Scientist: How does a small protein grip a surface that mixes aromatic rings with charged side chains, where shedding water can be either a gain or a cost? The target is a fibronectin type-III domain-containing protein from Sphingobacterium.

Its sequence is: MNIKQQALGGFKRASDEAVLAKGKTVLLAMTNNPNFENPNPALAALVEVVDTYEQKLSVARWRRRSTEDTTIKNEARNAVEKMLKRLAFYVTHAADGSLSVLLSSGFDVSGLPQKKDAPTGVTGVNLRDGGQSGQMRLDFDKNKLAKIYEYQICEVDSRGLPGEWNEGYITTSSRHNVIAPLTFLQCYGVRVRAINGYGRSEWSEIVIHVVR

The starting minibinder, 69 residues long, is: MTDEEADQFLEEAHKLWMLYGQDSPEAKRIFFRMLELAYNPEDPENGEEFLKAFEEYKELAKKLKEEQQ

Computed backbone of the complex, before any changes:
């Protein structure tokens, strides 16, 4: 199954204190963590920028701080953010889909989009006789993410083996798809996939029907 | 190249990982190589090798995408 979780290395409208706290949390979690053998950036480098940021933040909180103090604090914050961003990429790749490894890093973990925008597989695929001899009717469950569906047809031989799939058909409907003309008493297989602007699902399992 | 440019390329490679790079030891290896080179991207040799690795990553992602279809 597709794995879409990642370590979140960015900050959106985060306070200075939140950035510092995250840096310390990640350092604590990743130090001596067997899940991460060779972190890049190196944790020693992260220690350095986090310590520097902590010191500069303390100075910038003073009532008598200067504009220069604030500028120096912002530069130190940026260094922490840059390292955390790169480290989050490292963690995501190192984890390679393991949620437990991601969680052990101290980073927040994104929610669970599948191939976020592509549809899931089509279920409930059903073939039955059409209204006339030589026809079949294809129905399947409506897929919430689908914009369109594609279905393909093959002949199935006497051993139950599928032949070549045809070019396929496109439909917007999950119901009442008529397949015609077909050969009387020939066994056909059908498979269906969902498609949207971001991708396409896997093919459904093959459903077999003998035309009457 | 600048640190900012390197981060932009790293972000693009990461997006390709999220779409196509799971379960690929080669994709992981190339991405870690990019991270290594990004330590000092302003060194001309590192910058050149970084961009070369990024192009390799894109070609791998294209191949992995085709395998998933």
């Amino acid at each position: 199954m597709n794995i879409k979780q990642q370590a979140l290395g960015g900050f959106k409208r985060a306070s200075d204190e939140a950035v510092l706290a995250k840096g310390k949390t990640v350092l604590l979690a990743m130090t001596n963590n067997p899940n991460f053998e060779n972190p890049n950036p190196a944790l020693a480098a992260l220690v350095e920028v986090v310590d520097t940021y902590e010191q500069k933040l303390s100075v910038a909180r003073w009532r008598r701080r200067s504009t220069e103090d604030t500028t120096i604090k912002n530069e130190a914050r940026n260094a922490v953010e840059k390292m955390l961003k790169r480290l989050a990429f490292y963690v995501t790749h190192a984890a390679d889909g393991s949620l437990s490894v991601l969680l052990s890093s101290g980073f927040d973990v994104s929610g669970l989009p599948q191939k976020k925008d592509a549809p899931t597989g089509v279920t409930g695929v059903n073939l039955r006789d059409g209204g006339q001899s030589g026809q079949m009717r294809l129905d399947f469950d409506k897929n919430k993410l689908a914009k369109i569906y594609e279905y393909q047809i093959c002949e199935v031989d006497s051993r139950g083996l599928p032949g070549e799939w045809n070019e396929g058909y496109i439909t917007t409907s999950s119901r009442h798809n008529v397949i015609a003309p077909l050969t009387f008493l020939q066994c056909y297989g059908v498979r269906v996939r969902a498609i949207n602007g971001y991708g396409r699902s896997e093919w459904s399992e093959i459903v077999i029907h003998v035309v009457r | 190249m600048t640190d900012e440019e390197a981060d932009q390329f790293l972000e693009e490679a990461h997006k390709l990982w999220m779409l196509y790079g799971q379960d690929s030891p080669e994709a992981k290896r190339i991405f870690f190589r990019m991270l290594e080179l990004a330590y000092n991207p302003e060194d001309p040799e590192n910058g050149e090798e970084f961009l070369k690795a990024f192009e390799e990553y894109k070609e791998l992602a294209k191949k992995l995408k085709e395998e998933q279809q």

Colleague: Every structure and outcome here comes from computational prediction, with nothing measured in a laboratory. Each candidate mutates the best binder so far, the reference, and is compared with it.

Scientist: What do A6F and L35V do?

Colleague: The candidate ranks far lower. In the reference, binder Leu35 rests against target Asn40 and Tyr90, while Ala6 grazes target Arg86. Valine may be too short or phenylalanine too bulky, but there is no reliable bound structure to consult.

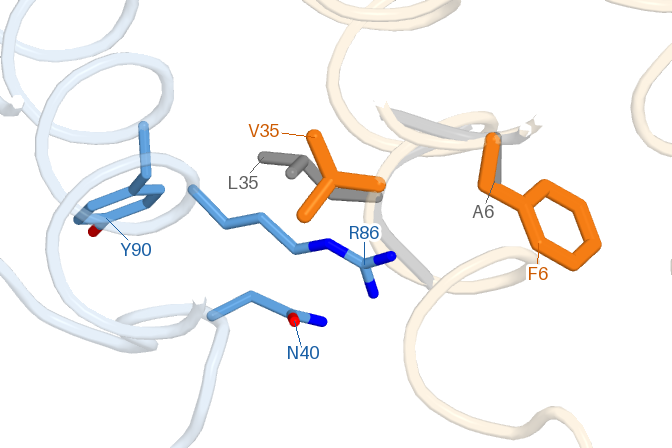
L35V and A6F on the earlier pose, with old side chains gray, new ones orange, and target Asn40, Arg86 and Tyr90 blue. Each close-up shows one of several predicted models, with close polar atoms joined by dashes; the text follows the consensus of the predictions, so the two can differ.

Scientist: And M18T with Q68E?

Colleague: The predicted effect is strongly negative. Binder Met18 lies against target Lys4 and Gln6; threonine instead meets target Ile3 and hydrogen-bonds to Gln6. The new Glu68 only brushes target Met1. The binder shifts and loses contacts with target Phe89 and Asp96, which may outweigh its new bonds.

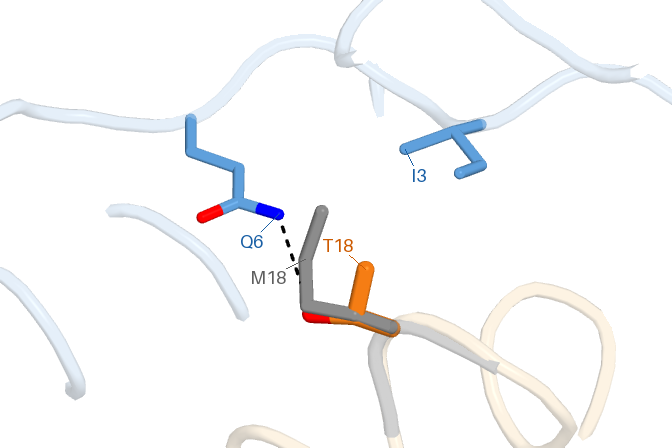
M18T near target Ile3 and Gln6, with the old binder laid onto the new pose.

Scientist: What about Y20Q and Y39R?

Colleague: This is a better predicted binder, and it becomes the reference. Binder Tyr39 hardly reaches target Arg86, whereas arginine settles against target Asn40; the new Gln20 just grazes target Lys4. The pose shifts, adding hydrogen bonds from binder Glu36 and Trp17 to target Asn40 and Lys4, respectively. That repositioning may explain the gain.

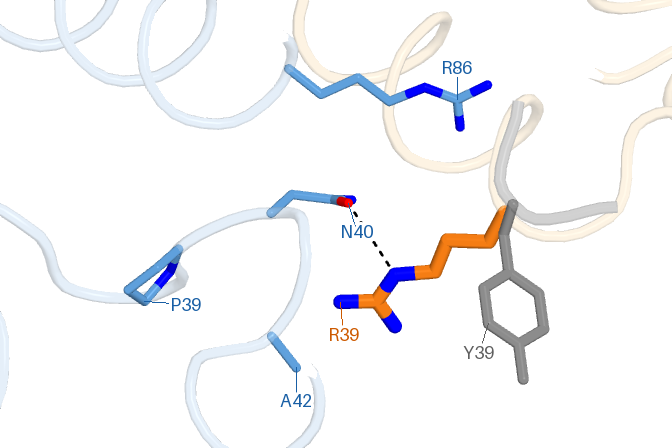
Y39R with target Pro39, Asn40, Ala42 and Arg86.

Scientist: How do H14F and F32Y fare?

Colleague: They are expected to reduce affinity greatly. Phenylalanine keeps binder His14's packing but cannot form its hydrogen bond to target Gln6. Binder Tyr32 stays against target Tyr90 and His93 and bonds to the backbone of target Ala94. The lost bond or the burial of a hydroxyl could be costly.

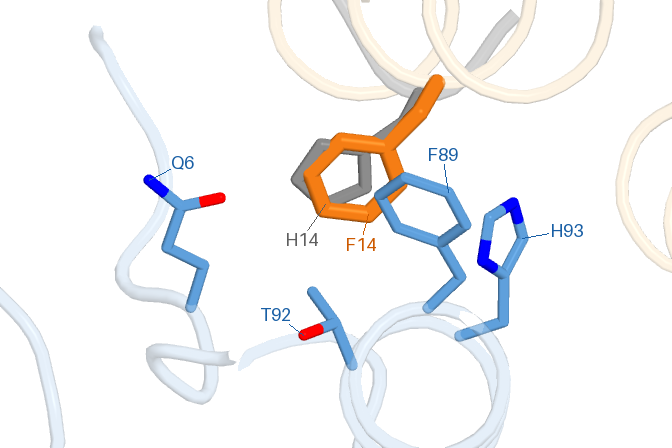
H14F with target Gln6, Phe89, Thr92 and His93.

Scientist: What of F32K with R39I?

Colleague: That pair ranks far lower, with no dependable placement on the target. Binder Phe32 ordinarily covers target Tyr90, His93 and Ala94, a patch that probably suits a ring better than a charge. Isoleucine also replaces the arginine beside target Asn40.

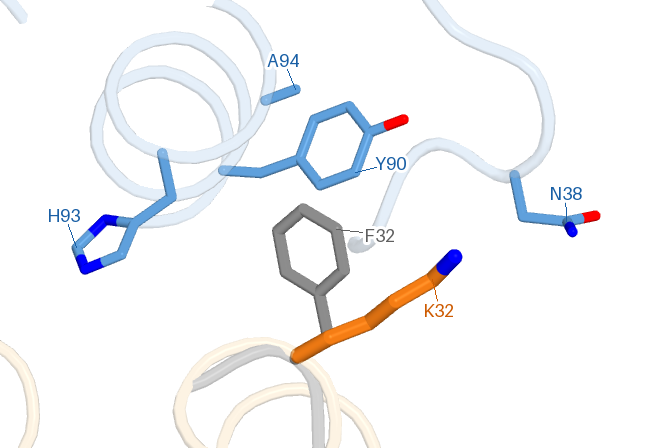
F32K on the earlier pose, with target Asn38, Tyr90, His93 and Ala94.

Scientist: And M18Q with R39F?

Colleague: The result is a much poorer predicted binder, whose docking is uncertain. It trades a flexible, greasy side chain near target Lys4 and Gln6 for a polar one, and arginine near target Asn40 for a nonpolar ring. Either could be responsible.

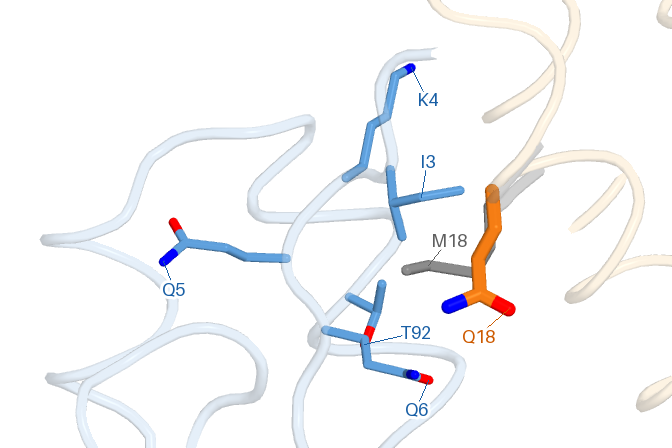
M18Q with target Ile3, Lys4, Gln5, Gln6 and Thr92.

Scientist: What happens with D7E and W17L?

Colleague: They are predicted to be harmful. The longer acid switches its salt bridge from target Arg86 to Lys85. Leucine still touches target His93 but loses tryptophan's contacts with target Lys4 and Asp96. Reach may matter even when charge or greasiness is preserved.

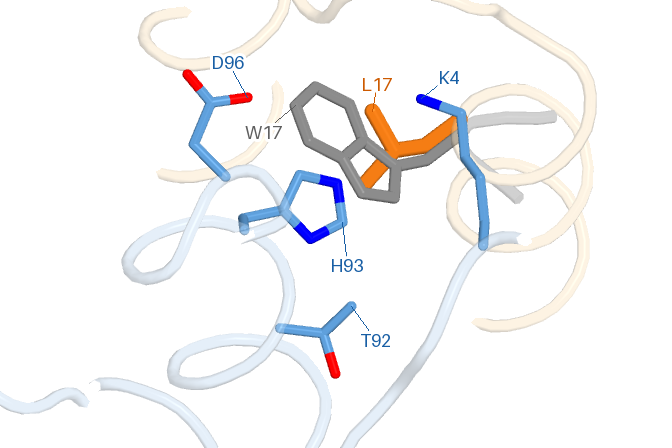
W17L with target Lys4, Thr92, His93 and Asp96.

Scientist: How about A6Q and H14G?

Colleague: The predicted effect is very negative, and no trustworthy complex emerges. Binder Ala6 has little contact to lose, but His14 nestles among target Gln6, Phe89 and Thr92. Glycine removes that side chain and tends to loosen helices, making it the likelier cause.

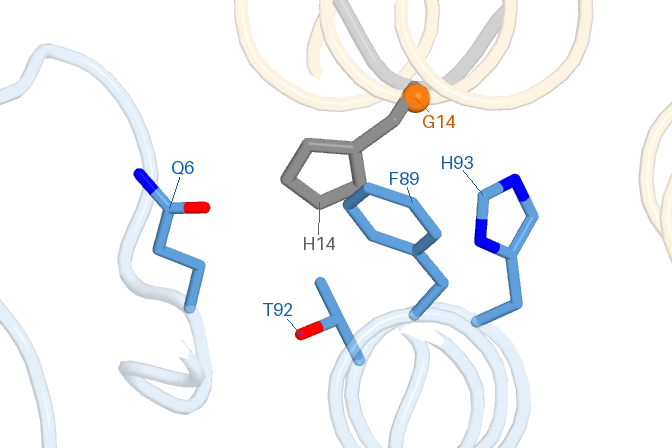
H14G on the earlier pose, with target Gln6, Phe89, Thr92 and His93.

Scientist: And K15N with Q20Y?

Colleague: This candidate ranks higher and is carried forward as the reference. Binder position 20 returns to tyrosine, giving up a faint touch on target Lys4, and neither new residue contacts the target steadily. Binder Trp17 even loses its backbone bond to that lysine, so the contacts do not explain the gain.

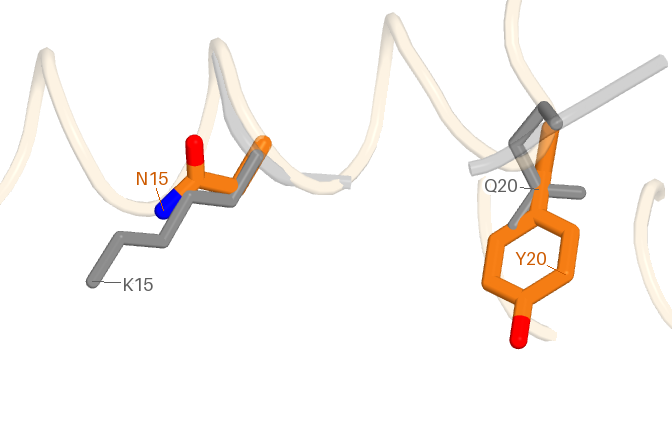
Q20Y and K15N, with no target residue near enough to draw.

Scientist: What do F31L and Y57L do?

Colleague: Expected affinity falls sharply. Binder Phe31 spans target Phe89 and His93, while leucine reaches only the histidine. Binder Tyr57's hydrogen bond to that histidine also disappears. Reduced aromatic packing is a plausible cause, though the pair leaves this open.

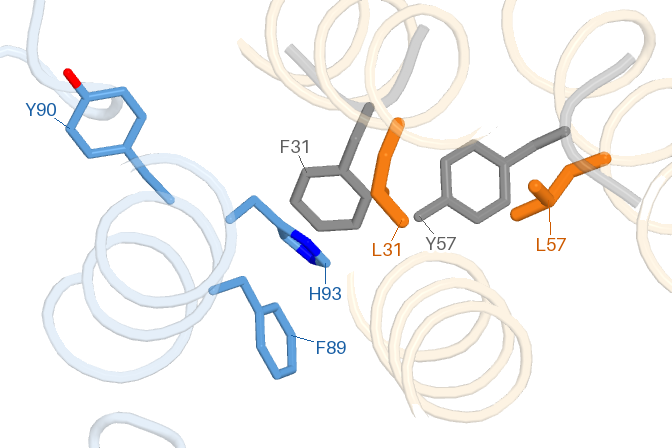
F31L and Y57L with target Phe89, Tyr90 and His93.

Scientist: What about D7H with F32K?

Colleague: Together they are predicted to be very harmful. Histidine lies against target Lys82, Lys85 and Arg86 without aspartate's salt bridge to Arg86. Binder Lys32 makes no lasting contact, so both a charge pair and an aromatic contact vanish, probably at a cost.

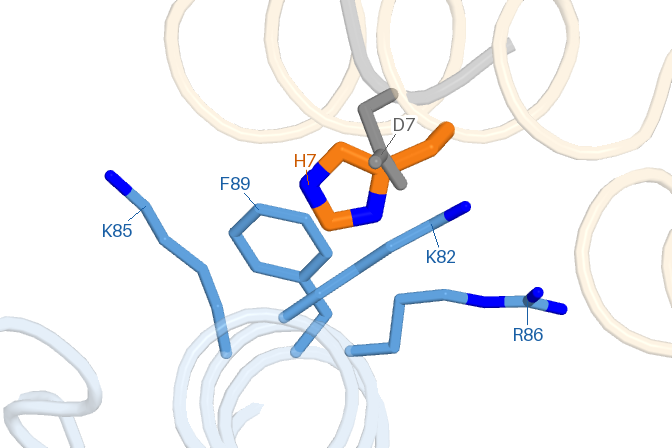
D7H with target Lys82, Lys85, Arg86 and Phe89.

Scientist: And D7L with L10F?

Colleague: These rank much lower. Binder Leu7 touches the same basic cluster but cannot balance its charge. Binder Phe10 keeps leucine's contact with target Phe89 and loses the one with Arg86, so the hold on that arginine seems to suffer twice.

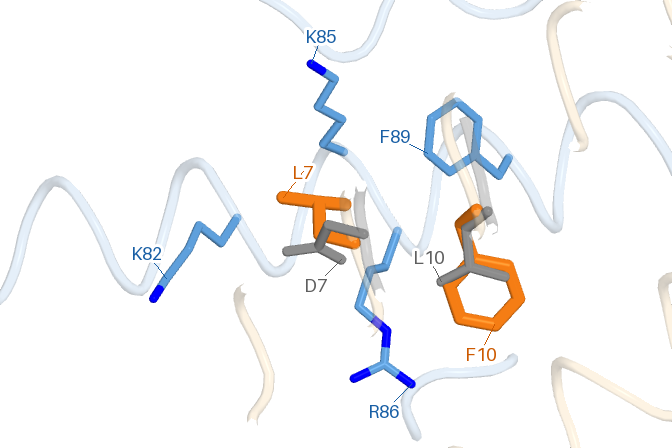
D7L and L10F with target Lys82, Lys85, Arg86 and Phe89.

Scientist: How do W17D and R39Q compare?

Colleague: They give a poorer predicted binder. Aspartate gains a salt bridge to target Lys4 but lacks tryptophan's packing against target Asp96. Glutamine preserves the hydrogen bond to target Asn40, although binder Glu36 loses its own. The new charge pair apparently fails to compensate.

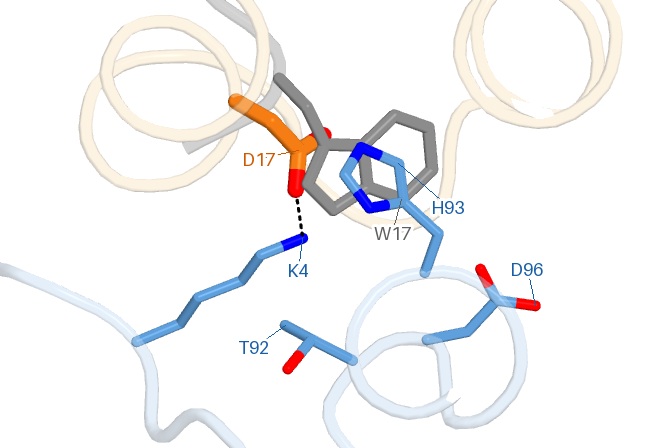
W17D with target Lys4, Thr92, His93 and Asp96.

Scientist: What follows from H14I and Y57T?

Colleague: A large drop in affinity is predicted, and the binder cannot be placed reliably. The original histidine and tyrosine hydrogen-bond to target Gln6 and His93, respectively. Isoleucine, like phenylalanine and glycine, lacks histidine's polar ring, which suggests that ring matters.

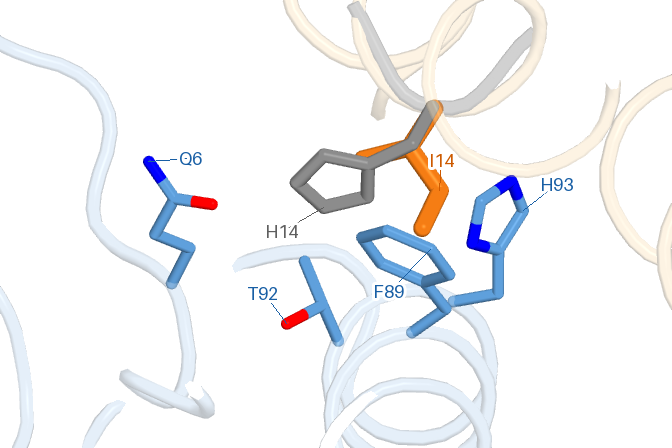
H14I on the earlier pose, with target Gln6, Phe89, Thr92 and His93.

Scientist: And H14G with F32M?

Colleague: The candidate ranks far lower. Methionine retains phenylalanine's contacts with target Tyr90, His93 and Ala94, whereas glycine abandons target Gln6, Phe89 and Thr92. This again points toward binder His14, without clearing methionine.

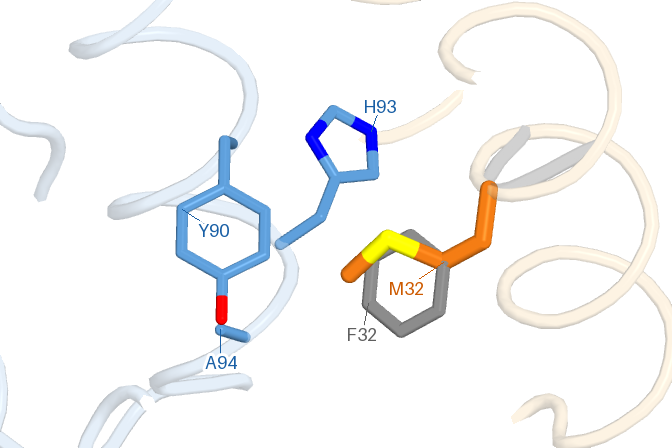
F32M near target Tyr90, His93 and Ala94, with the old binder laid onto the new pose.

Scientist: What about K28E and E36R?

Colleague: The predicted effect is negative. Binder Lys28 lies against target Asp96, which would probably repel glutamate. Binder Glu36 hydrogen-bonds to target Asn40, which the replacement arginine only skims.

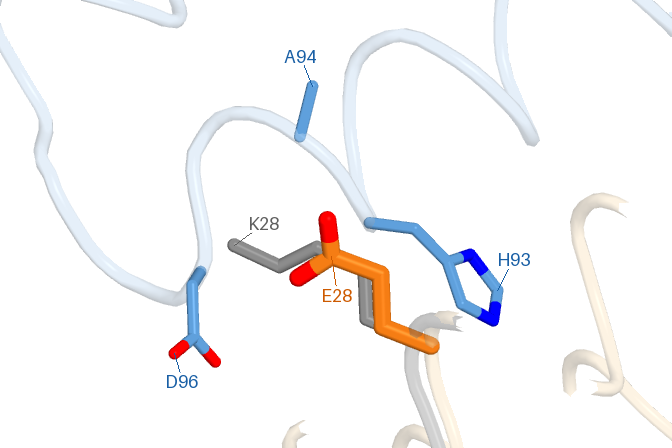
K28E with target His93, Ala94 and Asp96.

Scientist: How do L19K and Y57R fare?

Colleague: They are expected to enhance affinity, and both enter the reference. Binder loop position 19, previously without steady contact, gains a backbone hydrogen bond to target Lys4, as does binder Trp17, while binder Asp23 forms a salt bridge with that lysine. This may account for the gain. Binder Arg57 loses tyrosine's bond to target His93, so that bond appears dispensable.

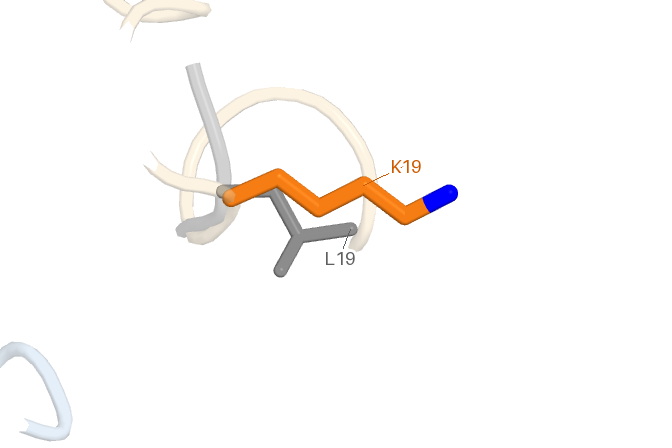
L19K, with no target residue near enough to draw.

Scientist: And F32V with A38L?

Colleague: That makes a far poorer predicted binder. Valine loses phenylalanine's hold on target Tyr90, His93 and Ala94, and leucine forfeits binder Ala38's backbone hydrogen bond to target Arg86. One replacement may be too small and the other too large.

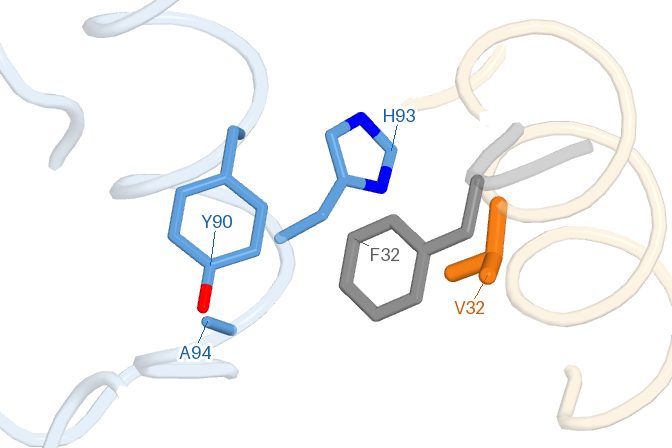
F32V with target Tyr90, His93 and Ala94.

Scientist: Which design is best overall?

Colleague: The one carrying K15N, L19K, Y39R and Y57R. It ranks far higher than the start, with a confidently predicted interface.

Its sequence is: MTDEEADQFLEEAHNLWMKYGQDSPEAKRIFFRMLELARNPEDPENGEEFLKAFEERKELAKKLKEEQQ

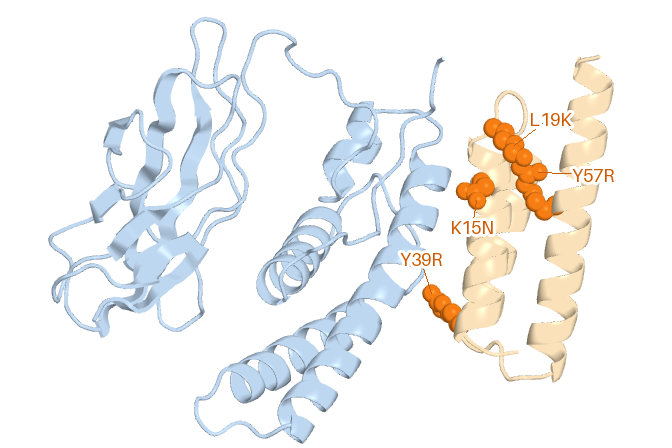
The final complex, with the target pale blue, the binder pale orange and side chains that differ from the start as orange spheres.

Scientist: So what does this target want from a binder?

Colleague: The mutations come in pairs, so individual preferences are inferences. The predictions favor broad hydrophobic cover over target Phe89, Tyr90 and His93, supplied by binder Leu10 and Trp17 on the first helix and Phe31, Phe32 and Leu35 on the second. Binder His14 adds a ring that both packs there and hydrogen-bonds to target Gln6, with flexible Met18 alongside.

Around that center, they favor matched polar partners: binder Asp3 and Asp7 for target Arg86, binder Glu11 for target Lys85, and binder Lys28 for target Asp96. Binder Glu36 and Arg39 bond to target Asn40, while the binder loop holding Lys19 and Asp23 engages target Lys4. The predictions argue against replacing the binder's His14 or Met18, shrinking or charging its central aromatic residues, removing Asp7's charge, enlarging Ala38, or reversing the charges at positions 28 and 36.